The surface this binder covers is mostly helical. One stretch offers an acidic residue, a small polar one and an exposed aromatic ring; the next begins with basic residues, runs through a greasy middle edged with serines, and ends in a mixed patch of acids and a tyrosine. The target is a fungal N-terminal domain-containing protein from Dothideomycetes, a class of fungi, and the sequence shown may be only one domain of it.

Target sequence: MDPLSITVSVIAILDLTTKVFGYVNSVKYASKERRQCAMEMSSTLALLTELRYHLEDSSPNTPWFESVCALDGKDGPLGQYKAALKELEMKLEPPEGFKKAAKSLTWKLNKSESDSILSRIERLKSSIHIALELDNLYAPNLNYNASLMVFDG

The binder is a 69-residue minibinder whose two long helices both lie against this surface.

Starting binder sequence: STLREELALILKLRRNFQEQFEEFLDDVDDDDDDDDDDDDEEYQFYMDIFRHFDNIIQKLRRRLRRLRQ

Structure prediction before any mutation:
């Protein structure tokens, strides 16, 4: 099989991020810890969305595309982030039959658990920032040329 | 999920935060003896969250427009 399809991995992690963010978003009157987690997830969601966009426009054999593949390496930031999201999902997902919790979800993470999850989120964010900076070094020239052309046939 | 499906989910998340923000504003108006520093932090949280969502939405809409061509 092809476990190296980074674009598929990024899309799956983006979908998981959106789902788990829904659970975090359902916790009302949350502590500063909940607000911090939501902020980090919203910025990560933005970065993942931008990364997906660039990956879908790129050829798989470019040096940039290969540098992004390293994020999905053994013990790399994508895998660590996915594990952190799974932990959040387990802590925040309503019990089966969901509707017996017609009330808001509660923040069920202690400080140590929250700090561990935030650390893995921040690691991924840093890695995506670097990858996008590398693409921007190439993309400005391409965007400049496209702007000068203006028309396509 | 498709980009269109992702946009719909992002818009739903933003709407939910907008409702929470409106509840926050109502609570601040009714409470004269709260800790003003925490209220400022919570207000800034909502502003930052909306900025992030609006950036995502703008990029997704721009991308979807390009794909239609």
């Amino acid at each position: 099989m092809d476990p190296l399809s980074i674009t598929v991995s990024v899309i799956a992690i983006l979908d998981l991020t959106t789902k788990v963010f829904g659970y975090v978003n359902s916790v009302k009157y949350a502590s500063k810890e909940r607000r911090q987690c939501a902020m980090e997830m919203s910025s990560t969601l933005a970065l993942l969305t931008e990364l997906r966009y660039h990956l879908e426009d790129s050829s798989p054999n470019t040096p940039w595309f290969e540098s992004v593949c390293a994020l999905d390496g053994k013990d790399g930031p994508l895998g660590q982030y996915k594990a952190a999201l799974k932990e959040l999902e387990m802590k925040l997902e309503p019990p089966e039959g969901f509707k017996k919790a017609a009330k808001s979800l509660t923040w069920k993470l202690n400080k140590s658990e929250s700090d561990s999850i935030l650390s893995r989120i921040e690691r991924l964010k840093s890695s995506i920032h670097i990858a996008l900076e590398l693409d921007n070094l190439y993309a400005p020239n391409l965007n400049y040329n496209a702007s000068l052309m203006v028309f396509d046939g | 999920s498709t980009l269109r499906e992702e946009l719909a989910l992002i818009l739903k998340l933003r709407r939910n935060f907008q409702e929470q923000f409106e509840e926050f504003l109502d609570d601040v108006d009714d409470d004269d003896d709260d800790d003003d520093d925490d209220d400022d932090e919570e207000y800034q949280f909502y502003m930052d969250i909306f900025r992030h969502f609006d950036n995502i939405i703008q990029k997704l809409r721009r991308r979807l427009r390009r794909l239609r061509q």

At the start, binder helix 1 runs along the target's Asp15, Thr18, Phe21 and Asn25. Helix 2 sets acids (Asp38, Glu41, Glu42) against the target's Lys32 and Arg35, then Phe45, Ile49 and Ile56 against Ala38, Met39, Leu45 and Ala46, and finally basic residues against Glu50, Glu56 and Asp57. All structures and effects here are computed from modelled interfaces; none has been measured in an experiment. Each mutant is compared with the baseline, the best design so far, and replaces it only if it is predicted to bind better.

## Mutant 1: Glu6Gln

Versus the baseline, Glu6Gln is predicted to bind better, and it becomes the new baseline. In helix 1, Glu6 hydrogen-bonds to the target's Thr18 but sits near Asp15, another negative charge. Gln6 gives up that hydrogen bond and rests against the target's Arg52 instead. Relief from repulsion by Asp15 is a likely reason, though the whole pose shifts and contacts change elsewhere too, so the gain may not be wholly local.

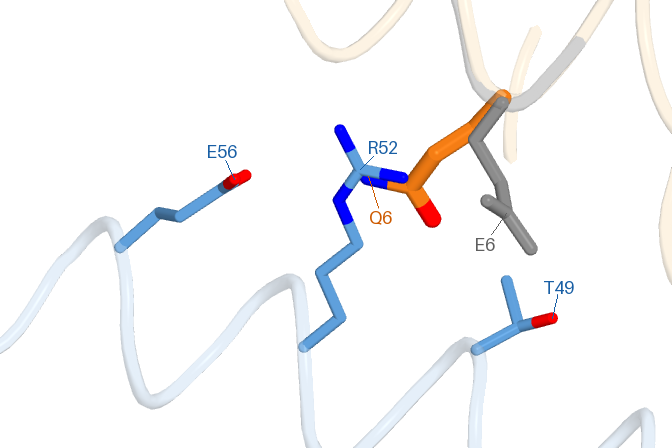
Glu6Gln in close-up, with the old side chain in gray, the new one in orange and the target's Thr49, Arg52 and Glu56 in blue. Throughout, dashed lines are the polar contacts of just the one model drawn; the discussion ignores those that don't recur across predictions.

## Mutant 2: Leu3Pro + Phe17Val

With Leu3Pro + Phe17Val, the binder is expected to bind more tightly, and both edits are carried forward. Near the start of helix 1, Pro3 keeps the contact Leu3 makes with the target's Tyr53. Farther along, Phe17 touches Phe21 and Asn25, while the smaller Val17 keeps only Phe21. Elsewhere, Ser1 gains hydrogen bonds to Asp15 and Gln6 reaches Leu14, which may outweigh the lost contacts. The two edits come together, so neither can be credited alone.

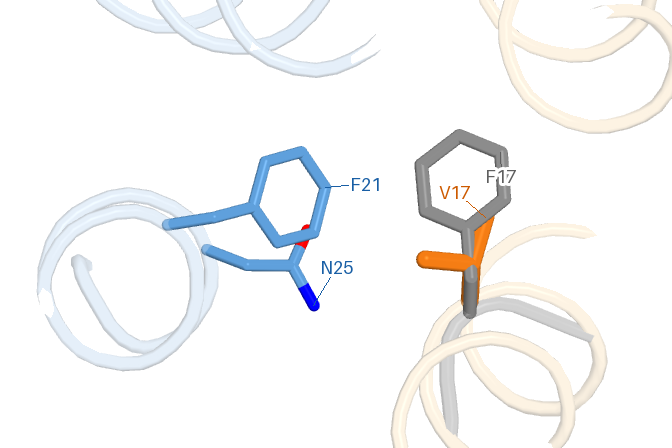
Phe17Val in close-up, with the target's Phe21 and Asn25.

## Mutant 3: Leu13Tyr + Glu41Asp + Phe45Leu

This mutant, Leu13Tyr + Glu41Asp + Phe45Leu, is predicted to bind far more weakly than the baseline, which stays in place. Leu13 lies against the target's Phe21; Tyr13 moves to Thr18 and Gly22. Glu41 pairs with Lys32 through a salt bridge, which the shorter Asp41 fails to keep. Phe45 covers Arg35, Ala38 and Met39, and Leu45 loses Ala38. Together these changes plausibly cost both charge pairing and greasy contact, but the mutant cannot show which edit does the most harm.

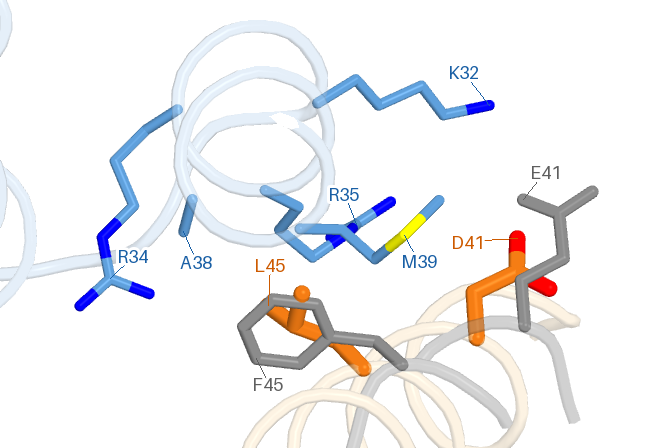
Phe45Leu and Glu41Asp in close-up, with the target's Lys32, Arg34, Arg35, Ala38 and Met39.

## Mutant 4: Phe45Tyr

Versus the baseline, Phe45Tyr is predicted to bind about equally well, so it is not adopted. Phe45, in helix 2, lies across the target's Arg35, Ala38 and Met39, and Tyr45 touches the same three residues. The edit keeps the aromatic ring and adds a hydroxyl, which makes no recorded hydrogen bond to the target. Keeping the ring probably explains why so little changes.

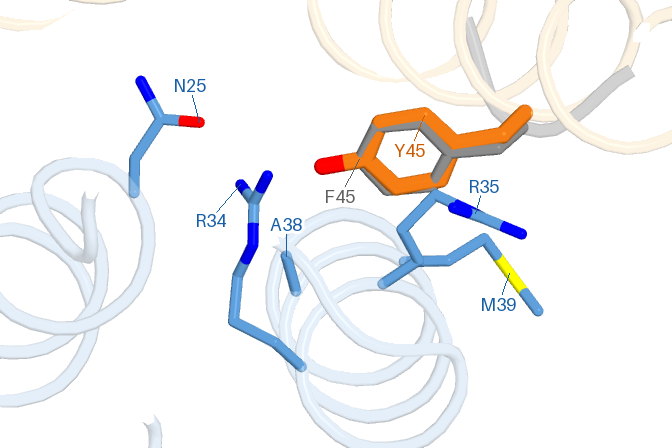
Phe45Tyr in close-up, with the target's Asn25, Arg34, Arg35, Ala38 and Met39.

## Mutant 5: His52Asn

With His52Asn, the binder is expected to bind about as tightly as before, and the baseline stands. His52, in helix 2, touches the target's Met39, Ser42 and Ser43, and hydrogen-bonds to Ser42 and to the backbone of Ser43. The smaller Asn52 keeps both serine contacts and the Ser42 hydrogen bond, but loses Met39 and the bond to the Ser43 backbone. A polar side chain still suits the serines, which may be enough here.

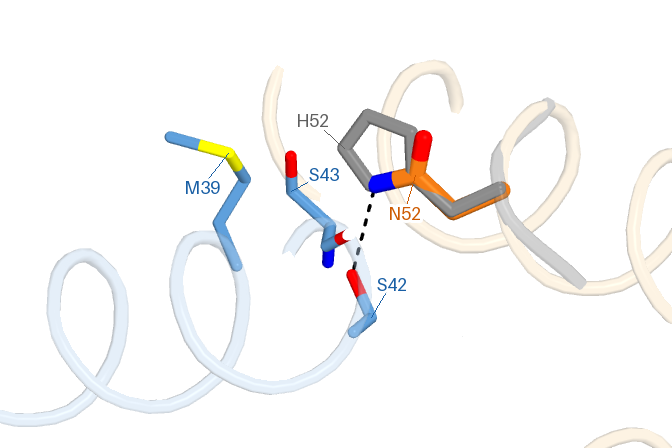
His52Asn in close-up, with the target's Met39, Ser42 and Ser43.

## Mutant 6: His52Tyr

The same position now carries His52Tyr. This binder is predicted to bind about as strongly as the baseline, which is kept. Tyr52 does the reverse of asparagine: it holds the contacts with the target's Met39, Ser42 and Ser43 but loses both hydrogen bonds. The neighboring Phe53 also gains contact with Ser42. Surface contact from the larger ring may make up for the missing hydrogen bonds.

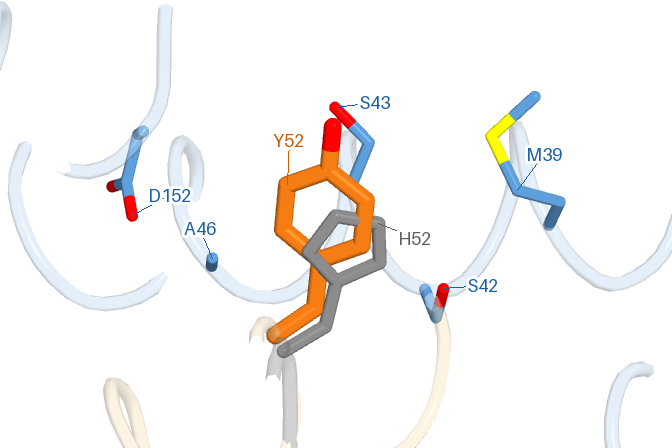
His52Tyr in close-up, with the target's Met39, Ser42, Ser43, Ala46 and Asp152.

## Mutant 7: Ile49Val + Lys59Leu + Leu60Thr

Versus the baseline, Ile49Val + Lys59Leu + Leu60Thr is predicted to bind better, and all three edits enter the new baseline. In helix 2, Ile49 touches the target's Phe21 and Met39; Val49 keeps Met39 and trades Phe21 for Ser42. Lys59 lies along Glu50 alone, whereas Leu59 reaches Thr49, Glu50 and Tyr53. Leu60 rests on Tyr53, and Thr60 hydrogen-bonds to it instead. The broader contact around Tyr53 is a plausible source of the gain, but the three edits are not separated.

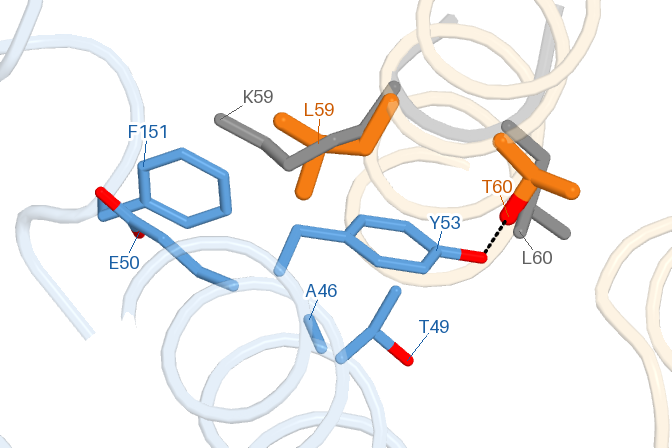
Lys59Leu and Leu60Thr in close-up, with the target's Ala46, Thr49, Glu50, Tyr53 and Phe151.

## Mutant 8: Gln20Tyr + Glu42Tyr + His52Trp

With Gln20Tyr + Glu42Tyr + His52Trp, the binder is expected to bind far less tightly, and the baseline remains. Tyr20 keeps the hydrogen bond Gln20 makes to the backbone of the target's Asn25 and adds contact with that residue. Tyr42 still touches and hydrogen-bonds to Arg35, but the salt bridge made by Glu42 is gone. Trp52 gains Ala46 and loses the hydrogen bonds of His52. Asp38 also drops its salt bridge to Arg35, so weaker charge pairing there is a likely factor, though the blame cannot be divided.

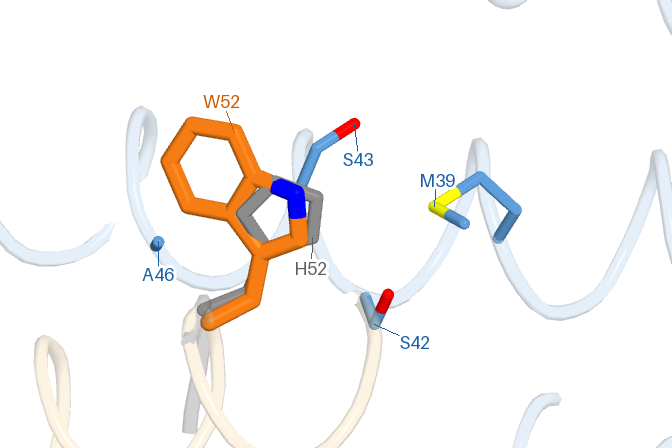
His52Trp in close-up, with the target's Met39, Ser42, Ser43 and Ala46.

## Mutant 9: Gln6Lys

Position 6 is edited again, as Gln6Lys. This binder is predicted to bind more weakly than the baseline, which keeps its glutamine. In the current baseline, Gln6 touches the target's Leu14 and hydrogen-bonds to Thr49. Lys6 loses Leu14, hydrogen-bonds to Thr18 and lies against Thr49. The contacts are exchanged more than lost, so they explain the drop only in part; a charged side chain may simply suit this spot less than a neutral one.

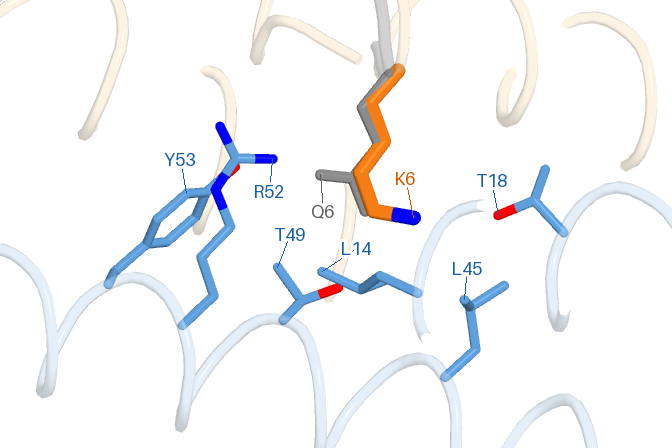
Gln6Lys in close-up, with the target's Leu14, Thr18, Leu45, Thr49, Arg52 and Tyr53.

## Mutant 10: Asn16Ser + Phe45Tyr

Versus the baseline, Asn16Ser + Phe45Tyr is predicted to bind about equally well, and neither edit is kept. Asn16, in helix 1, has no lasting contact with the target, while Ser16 hydrogen-bonds to Asn25. Tyr45 again covers Arg35, Ala38 and Met39 as Phe45 does. Binder residue Asp48 loses its contact with Met39, which may offset the new hydrogen bond.

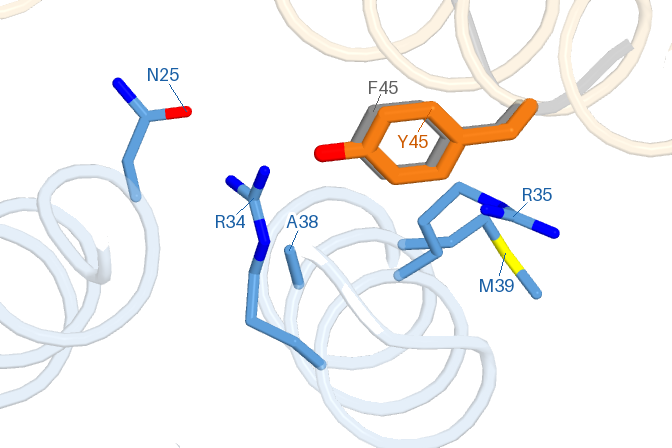
Phe45Tyr, from the mutant that also carries Asn16Ser, with the target's Asn25, Arg34, Arg35, Ala38 and Met39.

## Mutant 11: Phe45Tyr + His52Asn

With Phe45Tyr + His52Asn, the binder is expected to bind about as tightly as the baseline, which is unchanged. Tyr45 holds the same three target residues as Phe45. Asn52 keeps Ser42 and Ser43 in contact and the hydrogen bond to Ser42, but not the one to the Ser43 backbone. A few contacts made by Asp38, Val49 and Arg63 also disappear. The main aromatic and polar contacts survive, which fits the small effect.

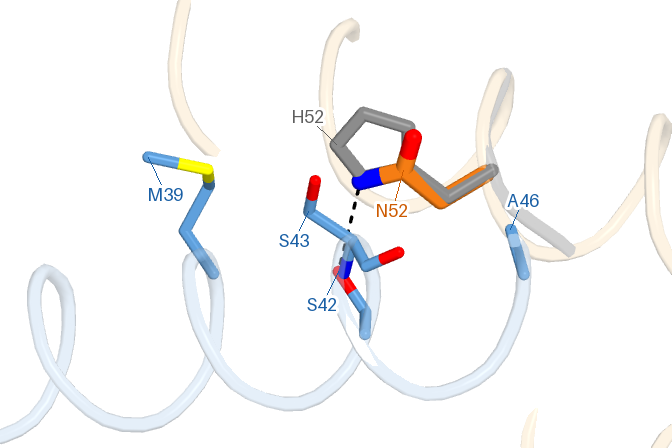
His52Asn, from the mutant that also carries Phe45Tyr, with the target's Met39, Ser42, Ser43 and Ala46.

## Mutant 12: Lys12Arg

The next mutant carries Lys12Arg alone. It is predicted to bind about as strongly as the baseline and is not adopted. Position 12 lies in helix 1, and neither lysine nor arginine makes a lasting contact with the target there. The edit also preserves the positive charge, so a negligible effect is unsurprising.

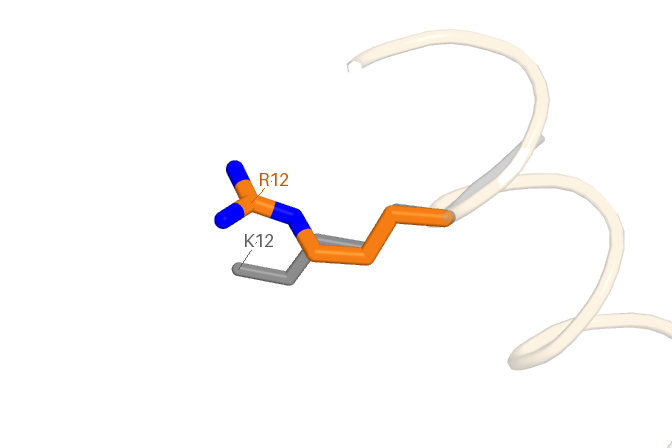
Lys12Arg in close-up, with no target residue close enough to be drawn.

## Mutant 13: Leu9Ala + Arg66Tyr

Versus the baseline, Leu9Ala + Arg66Tyr is predicted to bind about equally well, and the baseline stands. Leu9, in helix 1, lies against the target's Thr18; the much smaller Ala9 only grazes it. Near the end of helix 2, Arg66 forms a salt bridge with Asp57, and Tyr66 has only marginal contact there. Two contacts weaken without a visible penalty, and the contacts do not show why. Each may matter little, or one edit may hide the cost of the other.

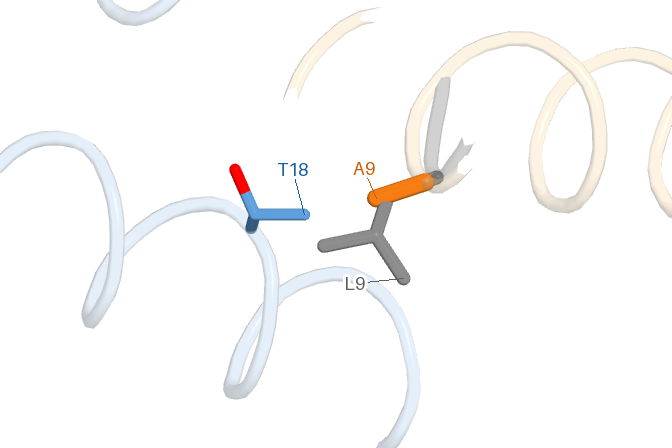
Leu9Ala in close-up, with the target's Thr18.

## Mutant 14: Phe45Tyr

With Phe45Tyr, now alone on the current baseline, the binder is expected to bind about as tightly, and phenylalanine stays. Tyr45 once more touches the target's Arg35, Ala38 and Met39. Asp48 loses contact with Met39, and Val49 with Ser42, yet the prediction hardly moves. The retained ring again looks like the feature that counts.

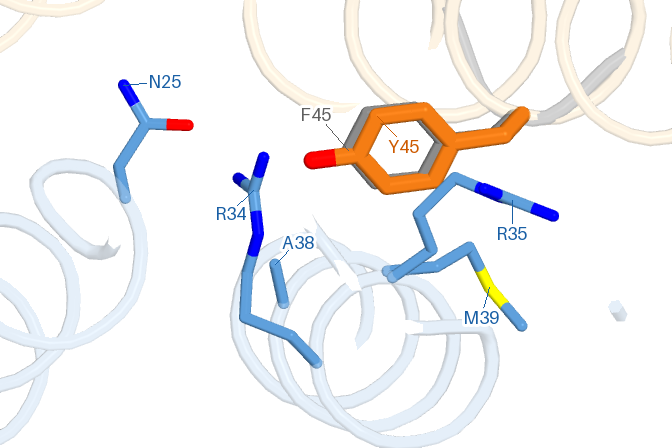
Phe45Tyr, alone on the current baseline, with the target's Asn25, Arg34, Arg35, Ala38 and Met39.

## Mutant 15: Glu41Tyr + Phe45Gln

This mutant combines Glu41Tyr + Phe45Gln and is predicted to bind far more weakly than the baseline, which is retained. Glu41 forms a salt bridge with the target's Lys32; Tyr41 finds no stable partner. Gln45 keeps Met39 but loses Arg35 and Ala38. Asp38 also loses its salt bridge to Arg35. Missing charge pairs and a missing aromatic ring are both plausible causes, and the pair of edits does not separate them.

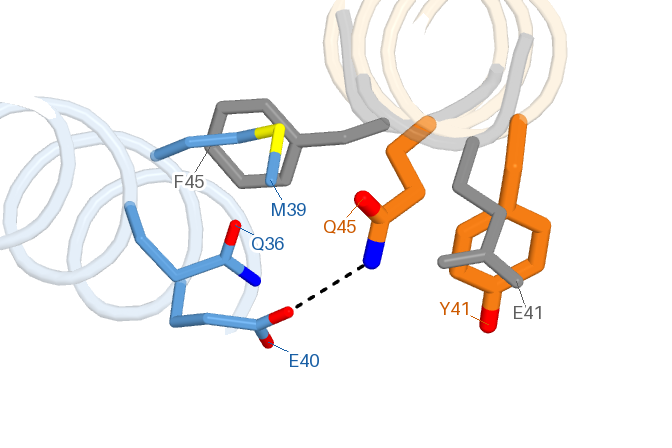
Phe45Gln and Glu41Tyr in close-up, with the target's Gln36, Met39 and Glu40.

## Mutant 16: His52Asn + Ile56Thr

Versus the baseline, His52Asn + Ile56Thr is predicted to bind about equally well, so neither edit is carried forward. Asn52 keeps its hydrogen bond to the target's Ser42. Ile56, in helix 2, touches Leu45, Ala46 and Thr49, whereas the smaller, more polar Thr56 keeps only Thr49. Losing greasy contact would normally be expected to cost something, and the contacts do not explain why no cost appears.

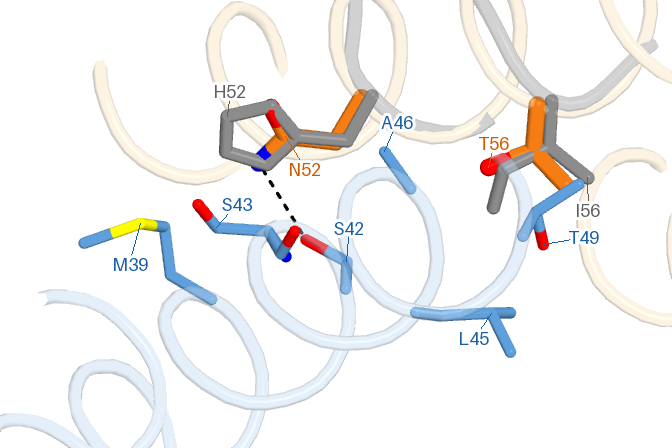
His52Asn and Ile56Thr in close-up, with the target's Met39, Ser42, Ser43, Leu45, Ala46 and Thr49.

## Mutant 17: Lys12Arg + Arg51Glu + Asn55Arg

With Lys12Arg + Arg51Glu + Asn55Arg, the binder is expected to bind about as tightly as the baseline, which is unchanged. None of the three original residues has a lasting contact with the target. Arg12 and Glu51 make none either, but Arg55, in helix 2, forms a salt bridge with Glu50. Arg63 meanwhile loses contact with Glu56. The new salt bridge brings no visible gain, perhaps because pairs exposed to water often add little.

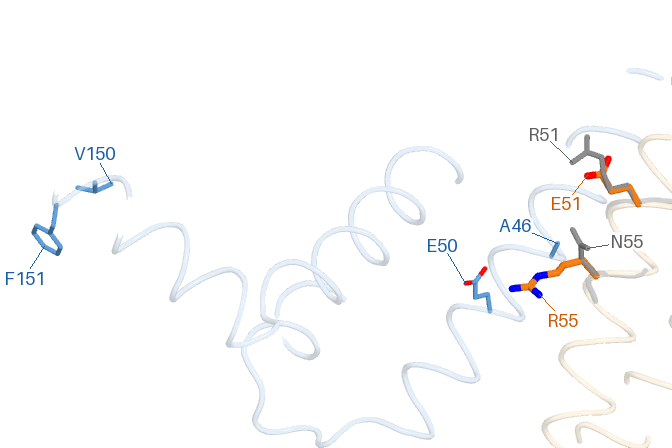
Asn55Arg and Arg51Glu in close-up, with the target's Ala46, Glu50, Val150 and Phe151.

## Mutant 18: Asp34Gly + His52Asn

The edits here are Asp34Gly + His52Asn. This binder is predicted to bind about as strongly as the baseline, and neither edit is adopted. Position 34 is in the loop between the helices and lacks a stable target contact with either residue. Asn52 again keeps Ser42 and Ser43 in contact and loses the hydrogen bond to the Ser43 backbone. Little of the interface changes, in line with the flat result.

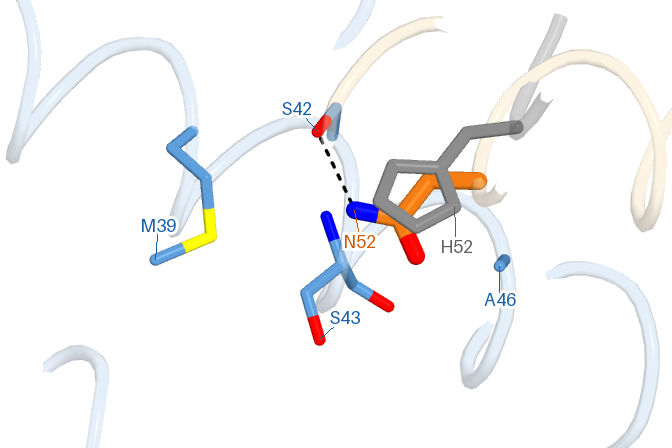
His52Asn, from the mutant that also carries Asp34Gly, with the target's Met39, Ser42, Ser43 and Ala46.

## The final design

The best design is the baseline set by mutant 7. It carries Leu3Pro, Glu6Gln, Phe17Val, Ile49Val, Lys59Leu and Leu60Thr, and is predicted to bind far better than the starting binder.

Final binder sequence: STPREQLALILKLRRNVQEQFEEFLDDVDDDDDDDDDDDDEEYQFYMDVFRHFDNIIQLTRRRLRRLRQ

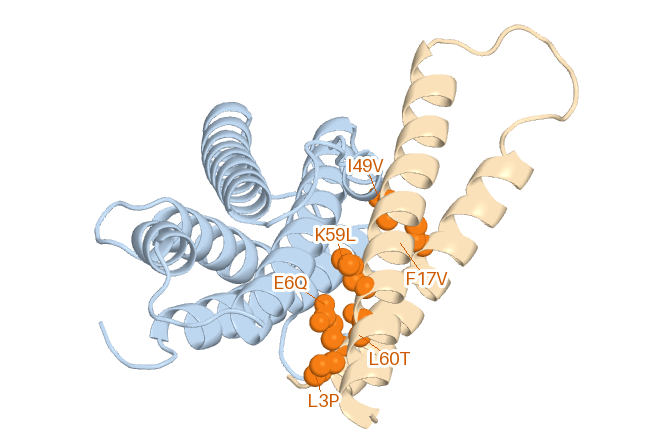
The whole final complex, with the target in pale blue, the binder in pale orange and the side chains that differ from the start as orange spheres.

## What this target wants from a binder

The predictions favor a neutral, polar side chain at binder position 6, near the target's Leu14 and Thr49: glutamine does better there than either glutamate or lysine. At position 45, they favor an aromatic ring over Arg35, Ala38 and Met39. Phenylalanine and tyrosine serve equally well, while leucine and glutamine appear only in much weaker mutants that carry other edits.

Acids at positions 38, 41 and 42 suit the target's basic Lys32 and Arg35. Edits that remove Glu41 or Glu42 are best avoided, although each was tested only in company. Leu13 also looks worth keeping against Phe21, with the same doubt.

Position 52, facing Ser42 and Ser43, is forgiving: histidine, asparagine and tyrosine are predicted to be equivalent, and tryptophan appears only in a poor combination. Around Tyr53, leucine at 59 and threonine at 60 belong to a favorable set that includes valine at 49, just as proline at 3 and valine at 17 belong to another; their separate shares are unknown.

Positions 12, 34, 51 and 55 offer little to gain from the edits tried. Leu9, Ile56 and Arg66 tolerate change in the combinations tested, so a contact in the model does not guarantee a large contribution to predicted binding.